Varying a minibinder against a penicillin-binding protein

A lysine projects from a helix of the target, a penicillin-binding protein from Nautiliaceae, with an alanine and a second lysine about one turn away. The site thus offers a 79-residue minibinder both positive charge and hydrocarbon surface. All structures and binding effects here are predicted by computer, not measured in a laboratory.

Target sequence: MKKIFLFSFFFFFIIGCGYKPSSVYQNKILGNKIKPIVEVDVKNPRETIFLKDALNDAIYTILNKNIDFENYDTIIKVNPNSSSLSILDYDENGYPYLYRSSVVLKVEIVDKNKKKYNYTVSGSYDFTISTNSVITDQTQLDAYKKASINALNKLFAKITKEGIEK

Starting binder: QSELPPYELELPDEYYALRPEPGETSEERWLLHLFYIARAAFDTTLDPEEGREFYELTNLTVELIREAREERRRRERQQ

Structure prediction before any mutation:
Amino acid sequence: MKKIFLFSFFFFFIIGCGYKPSSVYQNKILGNKIKPIVEVDVKNPRETIFLKDALNDAIYTILNKNIDFENYDTIIKVNPNSSSLSILDYDENGYPYLYRSSVVLKVEIVDKNKKKYNYTVSGSYDFTISTNSVITDQTQLDAYKKASINALNKLFAKITKEGIEK
Amino acid sequence: QSELPPYELELPDEYYALRPEPGETSEERWLLHLFYIARAAFDTTLDPEEGREFYELTNLTVELIREAREERRRRERQQ
């Protein structure tokens, strides 16, 4: 009579309880398809172009998600709030050398259930130029784009944290 | 103090050497991606309170990566 022995072996298969894969956290946060919207900054229209590029780049490369304007799960709407360029240091000849580009973005997320979330995030990017040189518009706009990407990376980190925690 | 100010927090050096492993699952790759997002947020943030949040998030993603790698190794051992 060994029926009890058979039940003991069957009981061992229950021990392996599974944790959910981390991909569940990503899909709960934003789904797979995103509609990006960037509000125009009428005072700084060239910055709007670079911010749009920053948002598109961040969706593709940081979030690893697709853009879709018709069949989207989530809307990410970015409103530029402020931007600045600060001098942090000078070279040995007294020319500005180390700069900080800073941005503040207001972001609205609308999920697939039409629930709205609002965030304010800031980003910065520190950079140097050649000694005895003057900063160009191109360098300022490139730095603005990088600061915007850093701000968006912080947004996505906050969203990730909220998704993991519930 | 039992909690350090966020601007004094430092990530372990090993977090900057964390890389994909041969034979990793797609889920392990995704966890590593979340870790890079969190680590970059910590490294680029100036605000102390945000720094603490990203520090904690980075640690959490490392824990998730270690759990996923251990689960994979266990499955491979059962083969």
């Amino acid at each position: 009579m060994k029926k009890i022995f058979l039940f003991s072996f069957f009981f061992f298969f229950i021990i392996g309880c599974g944790y959910k894969p981390s991909s569940v956290y990503q899909n709960k946060i934003l789904g797979n398809k995103i509609k990006p919207i960037v509000e125009v900054d009428v005072k700084n229209p060239r910055e709007t172009i670079f911010l749009k590029d920053a948002l598109n780049d961040a969706i593709y490369t940081i979030l690893n998600k697709n853009i879709d304007f018709e069949n989207y799960d989530t809307i990410i709407k970015v409103n530029p709030n402020s931007s600045s360029l600060s001098i942090l240091d000078y070279d040995e000849n007294g020319y500005p050398y180390l700069y900080r580009s800073s941005v503040v973005l207001k972001v609205e997320i609308v999920d697939k259930n039409k629930k709205k979330y609002n965030y304010t995030v800031s980003g910065s990017y520190d950079f140097t130029i050649s000694t005895n040189s003057v900063i160009t518009d191109q360098t300022q706009l490139d730095a603005y784009k990088k600061a915007s990407i850093n701000a968006l990376n912080k947004l996505f980190a906050k969203i990730t944290k909220e998704g993991i925690e519930k | 103090q039992s909690e350090l100010p966020p601007y004094e927090l430092e990530l372990p050096d090993e977090y900057y050497a964390l890389r994909p492993e041969p034979g990793e699952t797609s889920e392990e790759r995704w966890l590593l991606h979340l870790f890079y997002i969190a680590r970059a947020a910590f490294d680029t943030t100036l605000d102390p309170e945000e720094g603490r949040e990203f520090y904690e998030l980075t640690n959490l993603t490392v824990e998730l990566i270690r759990e996923a790698r251990e689960e994979r190794r266990r499955r491979e051992r059962q083969q």

Each variant mutates the running best, initially this binder, which meets the target mainly through its second and third helices.

Do aspartate in place of Trp30 and leucine in place of Ile37 strengthen or weaken the predicted complex?

Result: They weaken it greatly. Both sit in the second helix, where Trp30 hydrogen-bonds to target Gln26 and Ile37 nestles against target Ile62, Phe156 and Ala157. The variant has no reliable placement, and neither mutation can be singled out.

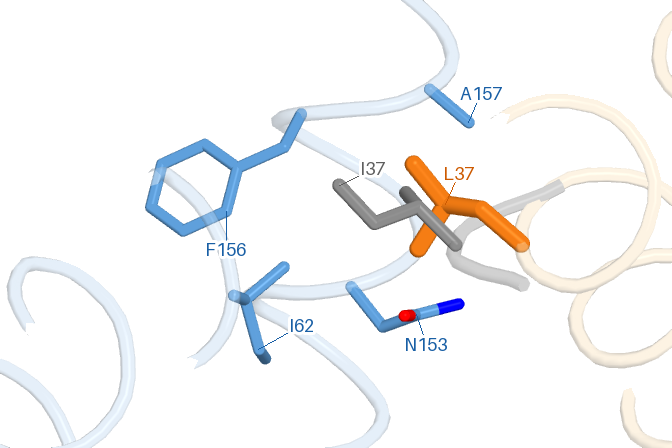
Leucine (orange) in place of Ile37 (gray), with target Ile62, Asn153, Phe156 and Ala157 in blue. Each close-up shows one of several predicted models, with close polar atoms joined by dashes; some don't hold up in repeat predictions, and the text doesn't count them.

With methionine in place of Phe54, is the binder expected to bind more or less avidly?

Result: Far less avidly, it seems. From the third helix, Phe54 lies against target Lys154, Ala157 and Lys158. Methionine yields no dependable bound structure, suggesting that a flexible chain cannot replace the broad ring.

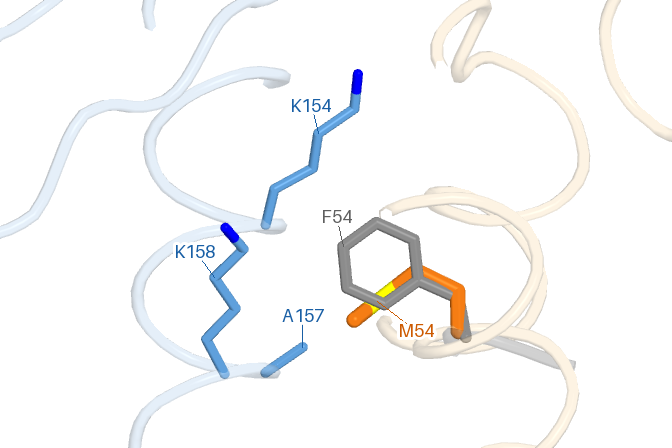
Methionine in place of Phe54, with target Lys154, Ala157 and Lys158.

Given aspartate in place of Glu27 and leucine in place of Ile37, would you predict a stronger or weaker binder?

Result: Much weaker in the model. Glu27, early in the second helix, only grazes target Pro21 and Ser22, and the new contacts are uncertain. Two setbacks now share Leu37, which casts suspicion on its different branching without isolating it.

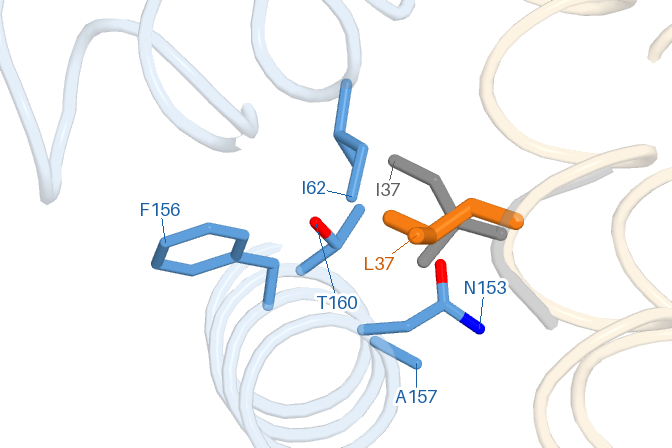
Leucine in place of Ile37, with target Ile62, Phe156, Ala157 and Thr160.

Do serine in place of Glu27 and tyrosine in place of Ile37 make the modelled binder stickier?

Result: No, it is predicted to be far less sticky. No trustworthy arrangement emerges. Tyrosine may be too bulky for the hydrophobic patch that isoleucine covers, though serine could contribute.

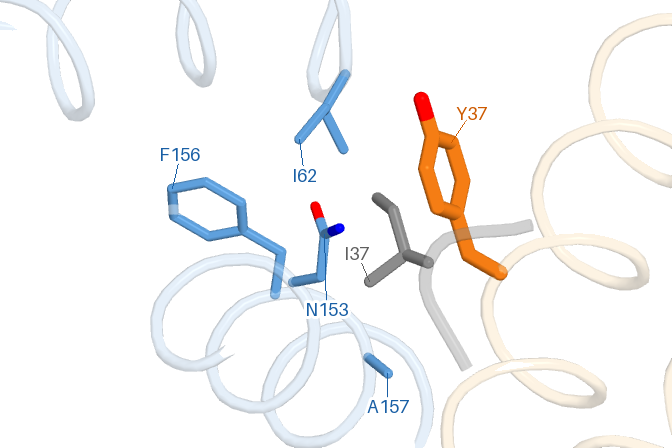
Tyrosine in place of Ile37, with target Ile62, Asn153, Phe156 and Ala157.

How would you tag isoleucine in place of both Glu27 and Leu60: better, worse or tie?

Result: Worse, by prediction. Ile27 finds no lasting partner, and the binder shifts. In the third helix, Leu60 rests on target Ile164 whereas Ile60 only brushes it, so looser packing may be part of the cost.

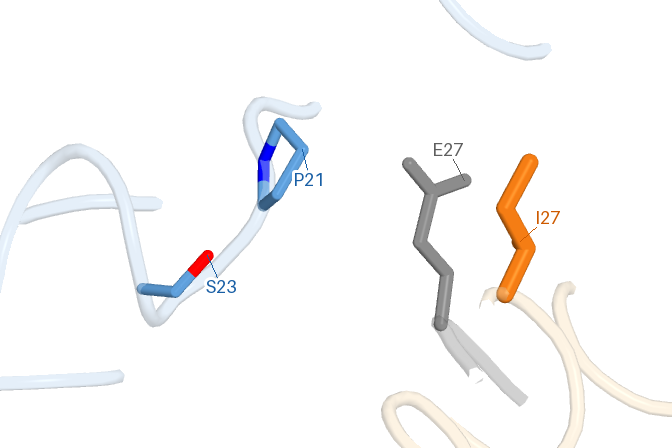
Isoleucine in place of Glu27, with target Pro21 and Ser23.

Could you say whether aspartate in place of both Glu27 and Glu50 is favourable for predicted binding?

Result: No, strongly unfavourable. Glu50, in the third helix, forms salt bridges with target Lys154 and Lys158. Aspartate keeps the charge but is one carbon shorter and may not reach, although the model is too uncertain to show this.

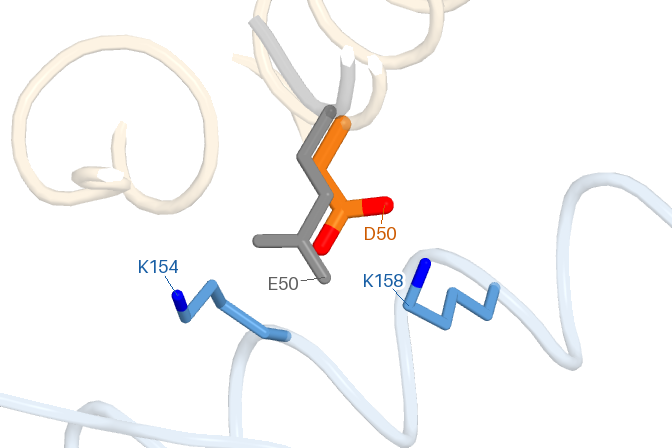
Aspartate in place of Glu50, overlaid on the earlier pose, with target Lys154 and Lys158.

Do isoleucine in place of Trp30 and tryptophan in place of Ala41 strengthen or weaken the computed complex?

Result: They weaken it sharply. Isoleucine cannot form Trp30's side-chain hydrogen bond, and a large ring may crowd the spot where second-helix Ala41 meets target Lys154. With no credible docking, either explanation remains possible.

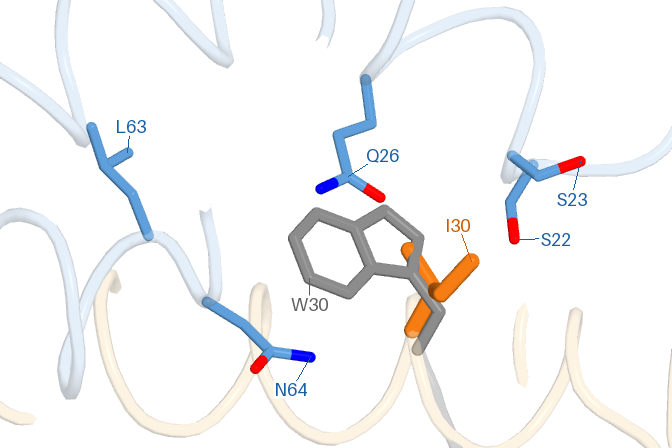
Isoleucine in place of Trp30, overlaid on the earlier pose, with target Gln26, Leu63 and Asn64.

With glutamine in place of Glu27 and threonine in place of Ile37, is predicted binding more or less avid?

Result: Much less avid, it seems. The variant's contacts cannot be assigned. Threonine branches like isoleucine but is smaller and polar, probably a poor match for target Ile62 and Phe156. Glutamine's share is unknown.

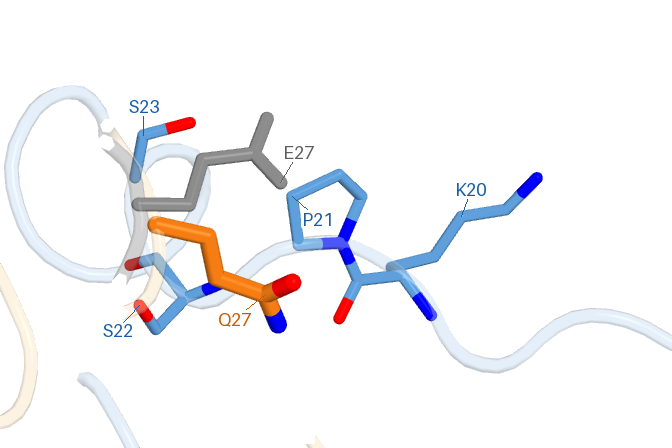
Glutamine in place of Glu27, overlaid on the earlier pose, with target Lys20, Pro21, Ser22 and Ser23.

Would you expect glutamate in place of Trp30 to give a stronger or weaker binder?

Result: Much stronger, as computed, and this becomes the running best. Tryptophan's hydrogen bond and packing with target Gln26 give way to light contact with target Pro21, Ser22 and Ser23. Those contacts do not explain the gain, but they show that a residue touching the target need not be worth keeping.

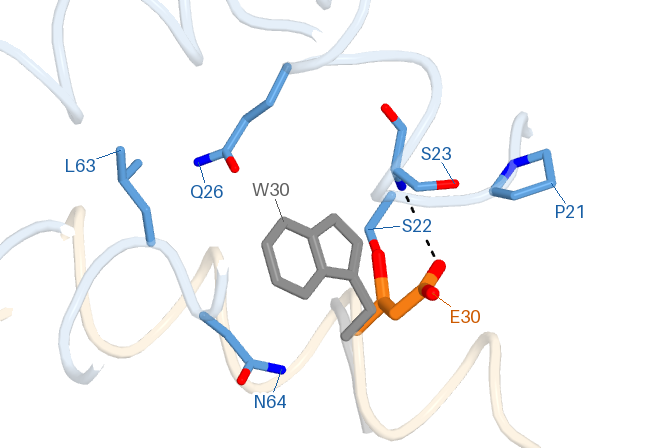
Glutamate in place of Trp30, with target Pro21, Ser22, Ser23 and Gln26.

Do asparagine in place of Leu34 and leucine in place of Phe54 make the modelled binder stickier?

Result: No, far less sticky by prediction. Second-helix Leu34 spans target Ser22, Tyr25 and Thr160, of which polar asparagine keeps only Thr160. Leu54 merely skims target Ala157, and binder Glu50 loses its salt bridge to target Lys158. Both mutations appear to thin the interface.

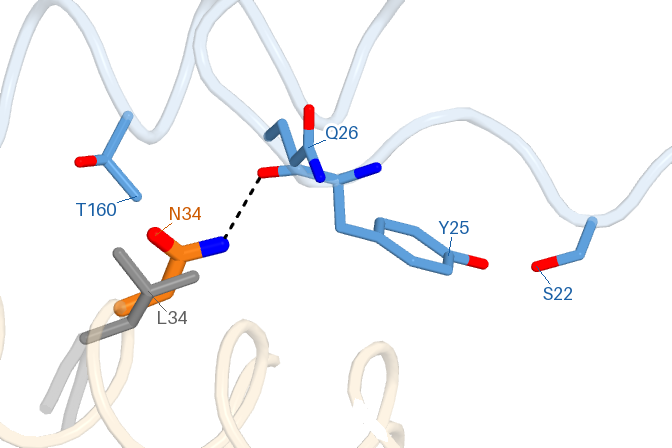
Asparagine in place of Leu34, with target Ser22, Tyr25, Gln26 and Thr160.

Which tag fits threonine in place of Phe54 with methionine in place of Ala68: better, worse or tie?

Result: Worse, by a wide predicted margin. Ala68, further along the third helix, has no regular target partner, and the variant cannot be placed reliably. Threonine is probably too small to cover the surface beneath the ring.

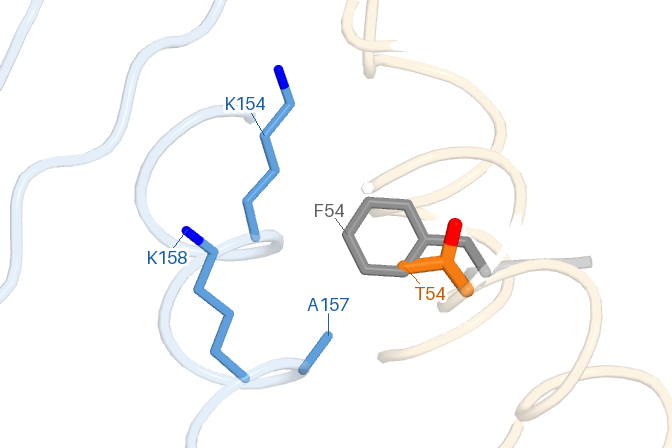
Threonine in place of Phe54, with target Lys154, Ala157 and Lys158.

Could you say whether glutamate in place of Ser26 and isoleucine in place of His33 favour computed binding?

Result: Yes, favourable, and both second-helix mutations join the running best. Binder position 26 stays clear of the target. His33 touches target Ile62 and Leu63 and hydrogen-bonds to the former's backbone, whereas Ile33 leans on target Asn64. Binder Glu50 and Leu57 gain packing against target Lys154 and Thr160 respectively, so the pair may help the third helix settle.

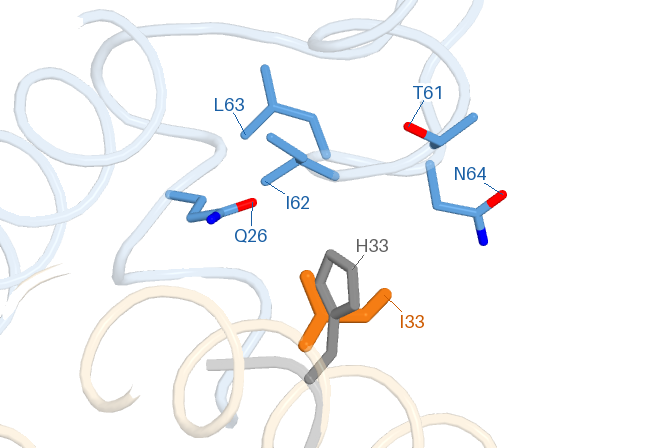
Isoleucine in place of His33, with target Ile62, Leu63 and Asn64.

Does arginine in place of Gly51 strengthen or weaken the predicted complex?

Result: It does neither, and the running best keeps glycine. Neither residue holds a target contact from this third-helix position. Binder Thr45 gains packing against target Lys154, without evident benefit.

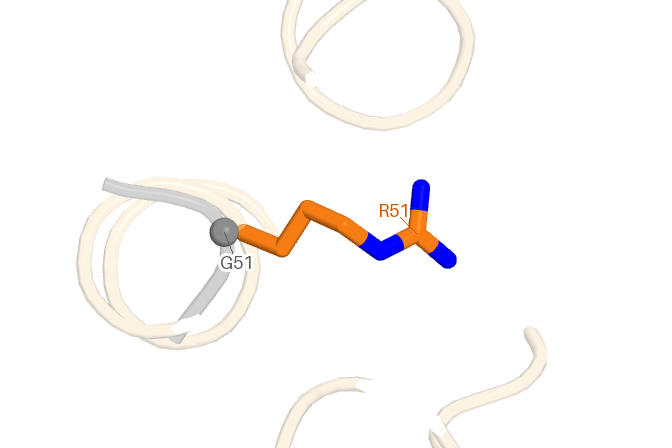
Arginine in place of Gly51, with no target residue near enough to draw.

With arginine in place of Glu27 and lysine in place of Ile37, is modelled binding more or less avid?

Result: Far less avid, it seems. In the running best, Glu27 lies against and hydrogen-bonds to target Tyr19, while Ile37 still covers its hydrophobic patch. The variant has no convincing fit. Burying lysine's charge is a likely cost, possibly compounded by disturbing the tyrosine contact.

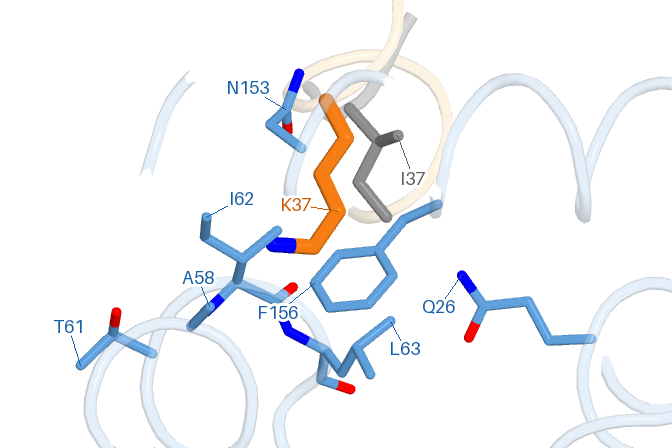
Lysine in place of Ile37, overlaid on the earlier pose, with target Ile62, Asn153 and Phe156.

Given arginine in place of Leu46 and glutamate in place of Phe54, would you predict a stronger or weaker binder?

Result: Much weaker in the model. Leu46, in a loop, rests against target Arg100, which could repel another arginine. Glutamate might attract the target's lysines but lacks phenylalanine's nonpolar face. Both readings are inferences, since the new geometry is unresolved.

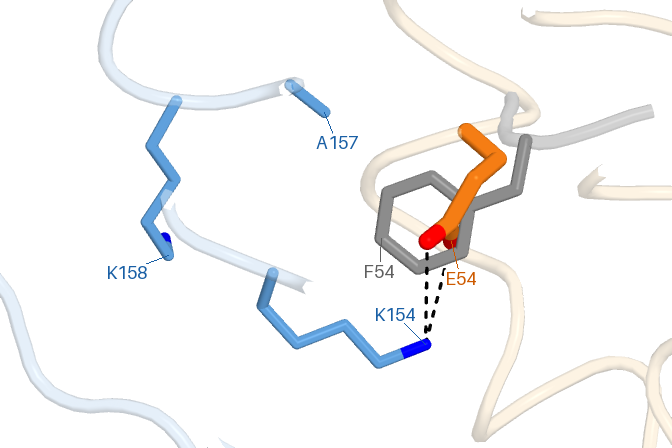
Glutamate in place of Phe54, with target Lys154, Ala157 and Lys158.

Do arginine in place of Leu60 and leucine in place of Thr61 make the modelled binder stickier?

Result: Yes, stickier by prediction, and both are carried forward. Arg60 keeps only a trace of Leu60's contact with target Ile164, but Leu61 now presses against that residue, where threonine had no steady partner. The hydrophobic contact moves one position along the helix, perhaps to a better angle.

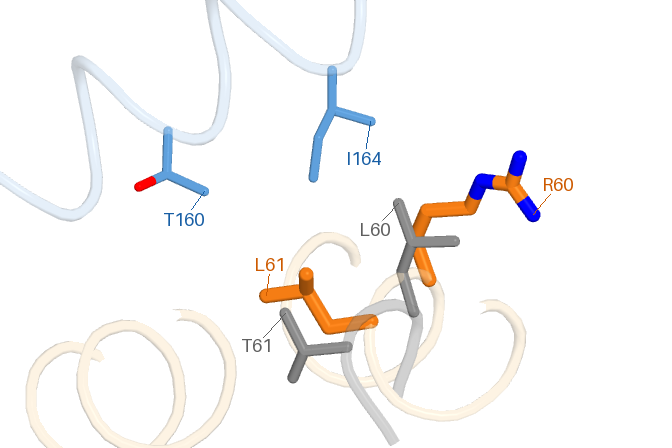
Arginine in place of Leu60 and leucine in place of Thr61, with target Thr160 and Ile164.

Is aspartate in place of both Glu27 and Glu71 better, worse or a tie?

Result: A predicted tie, so the running best stands. Either acid at position 27 grazes target Tyr19, Lys20 and Pro21. In the third helix, Asp71 just reaches target Tyr19, while Glu71 has no lasting contact. Such glancing touches seem to matter little.

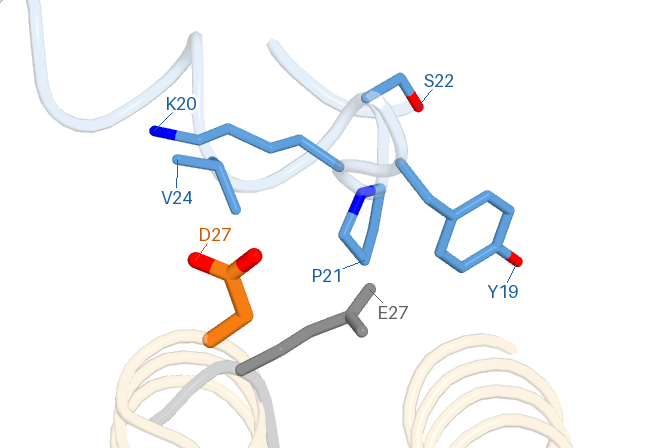
Aspartate in place of Glu27, with target Tyr19, Lys20, Pro21 and Ser22.

The best design overall carries Glu26, Glu30, Ile33, Arg60 and Leu61. It is predicted to bind far better than the start, with a confidently modelled interface.

Final binder: QSELPPYELELPDEYYALRPEPGETEEERELLILFYIARAAFDTTLDPEEGREFYELTNRLVELIREAREERRRRERQQ

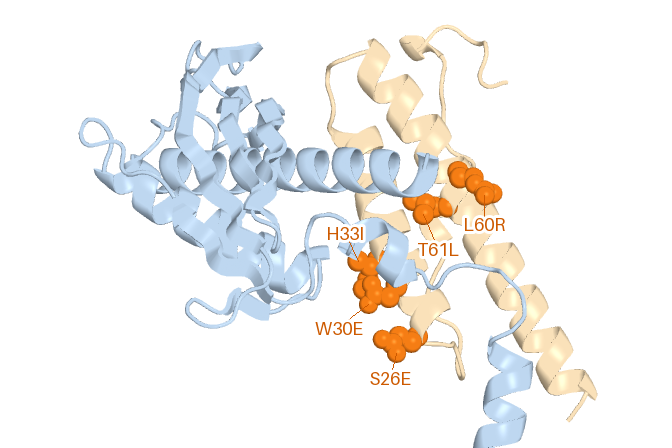
The final complex, with the target pale blue, the binder pale orange and side chains that differ from the start as orange spheres.

What does this target want from a binder? The predictions favour a hydrophobic core, with isoleucine at binder position 37 against target Ile62, Phe156 and Ala157, and phenylalanine at 54 across target Lys154, Ala157 and Lys158. Beside it, glutamate at 50 bridges both lysines. Binder leucines extend the surface, with 34 on target Tyr25 and Thr160, 46 on target Arg100, 57 on target Ala157 and Lys161, and 61 on target Ile164. At the edge, glutamate is preferred to tryptophan at 30, the only gain traced to a single mutation, while isoleucine at 33 does well as part of a pair.

The predictions argue against giving up the ring at 54. More tentatively, because these mutations come in pairs, they discourage reshaping or adding polarity at 37, shortening the acid at 50, or placing a polar residue at 34, bulk at 41 or positive charge at 46.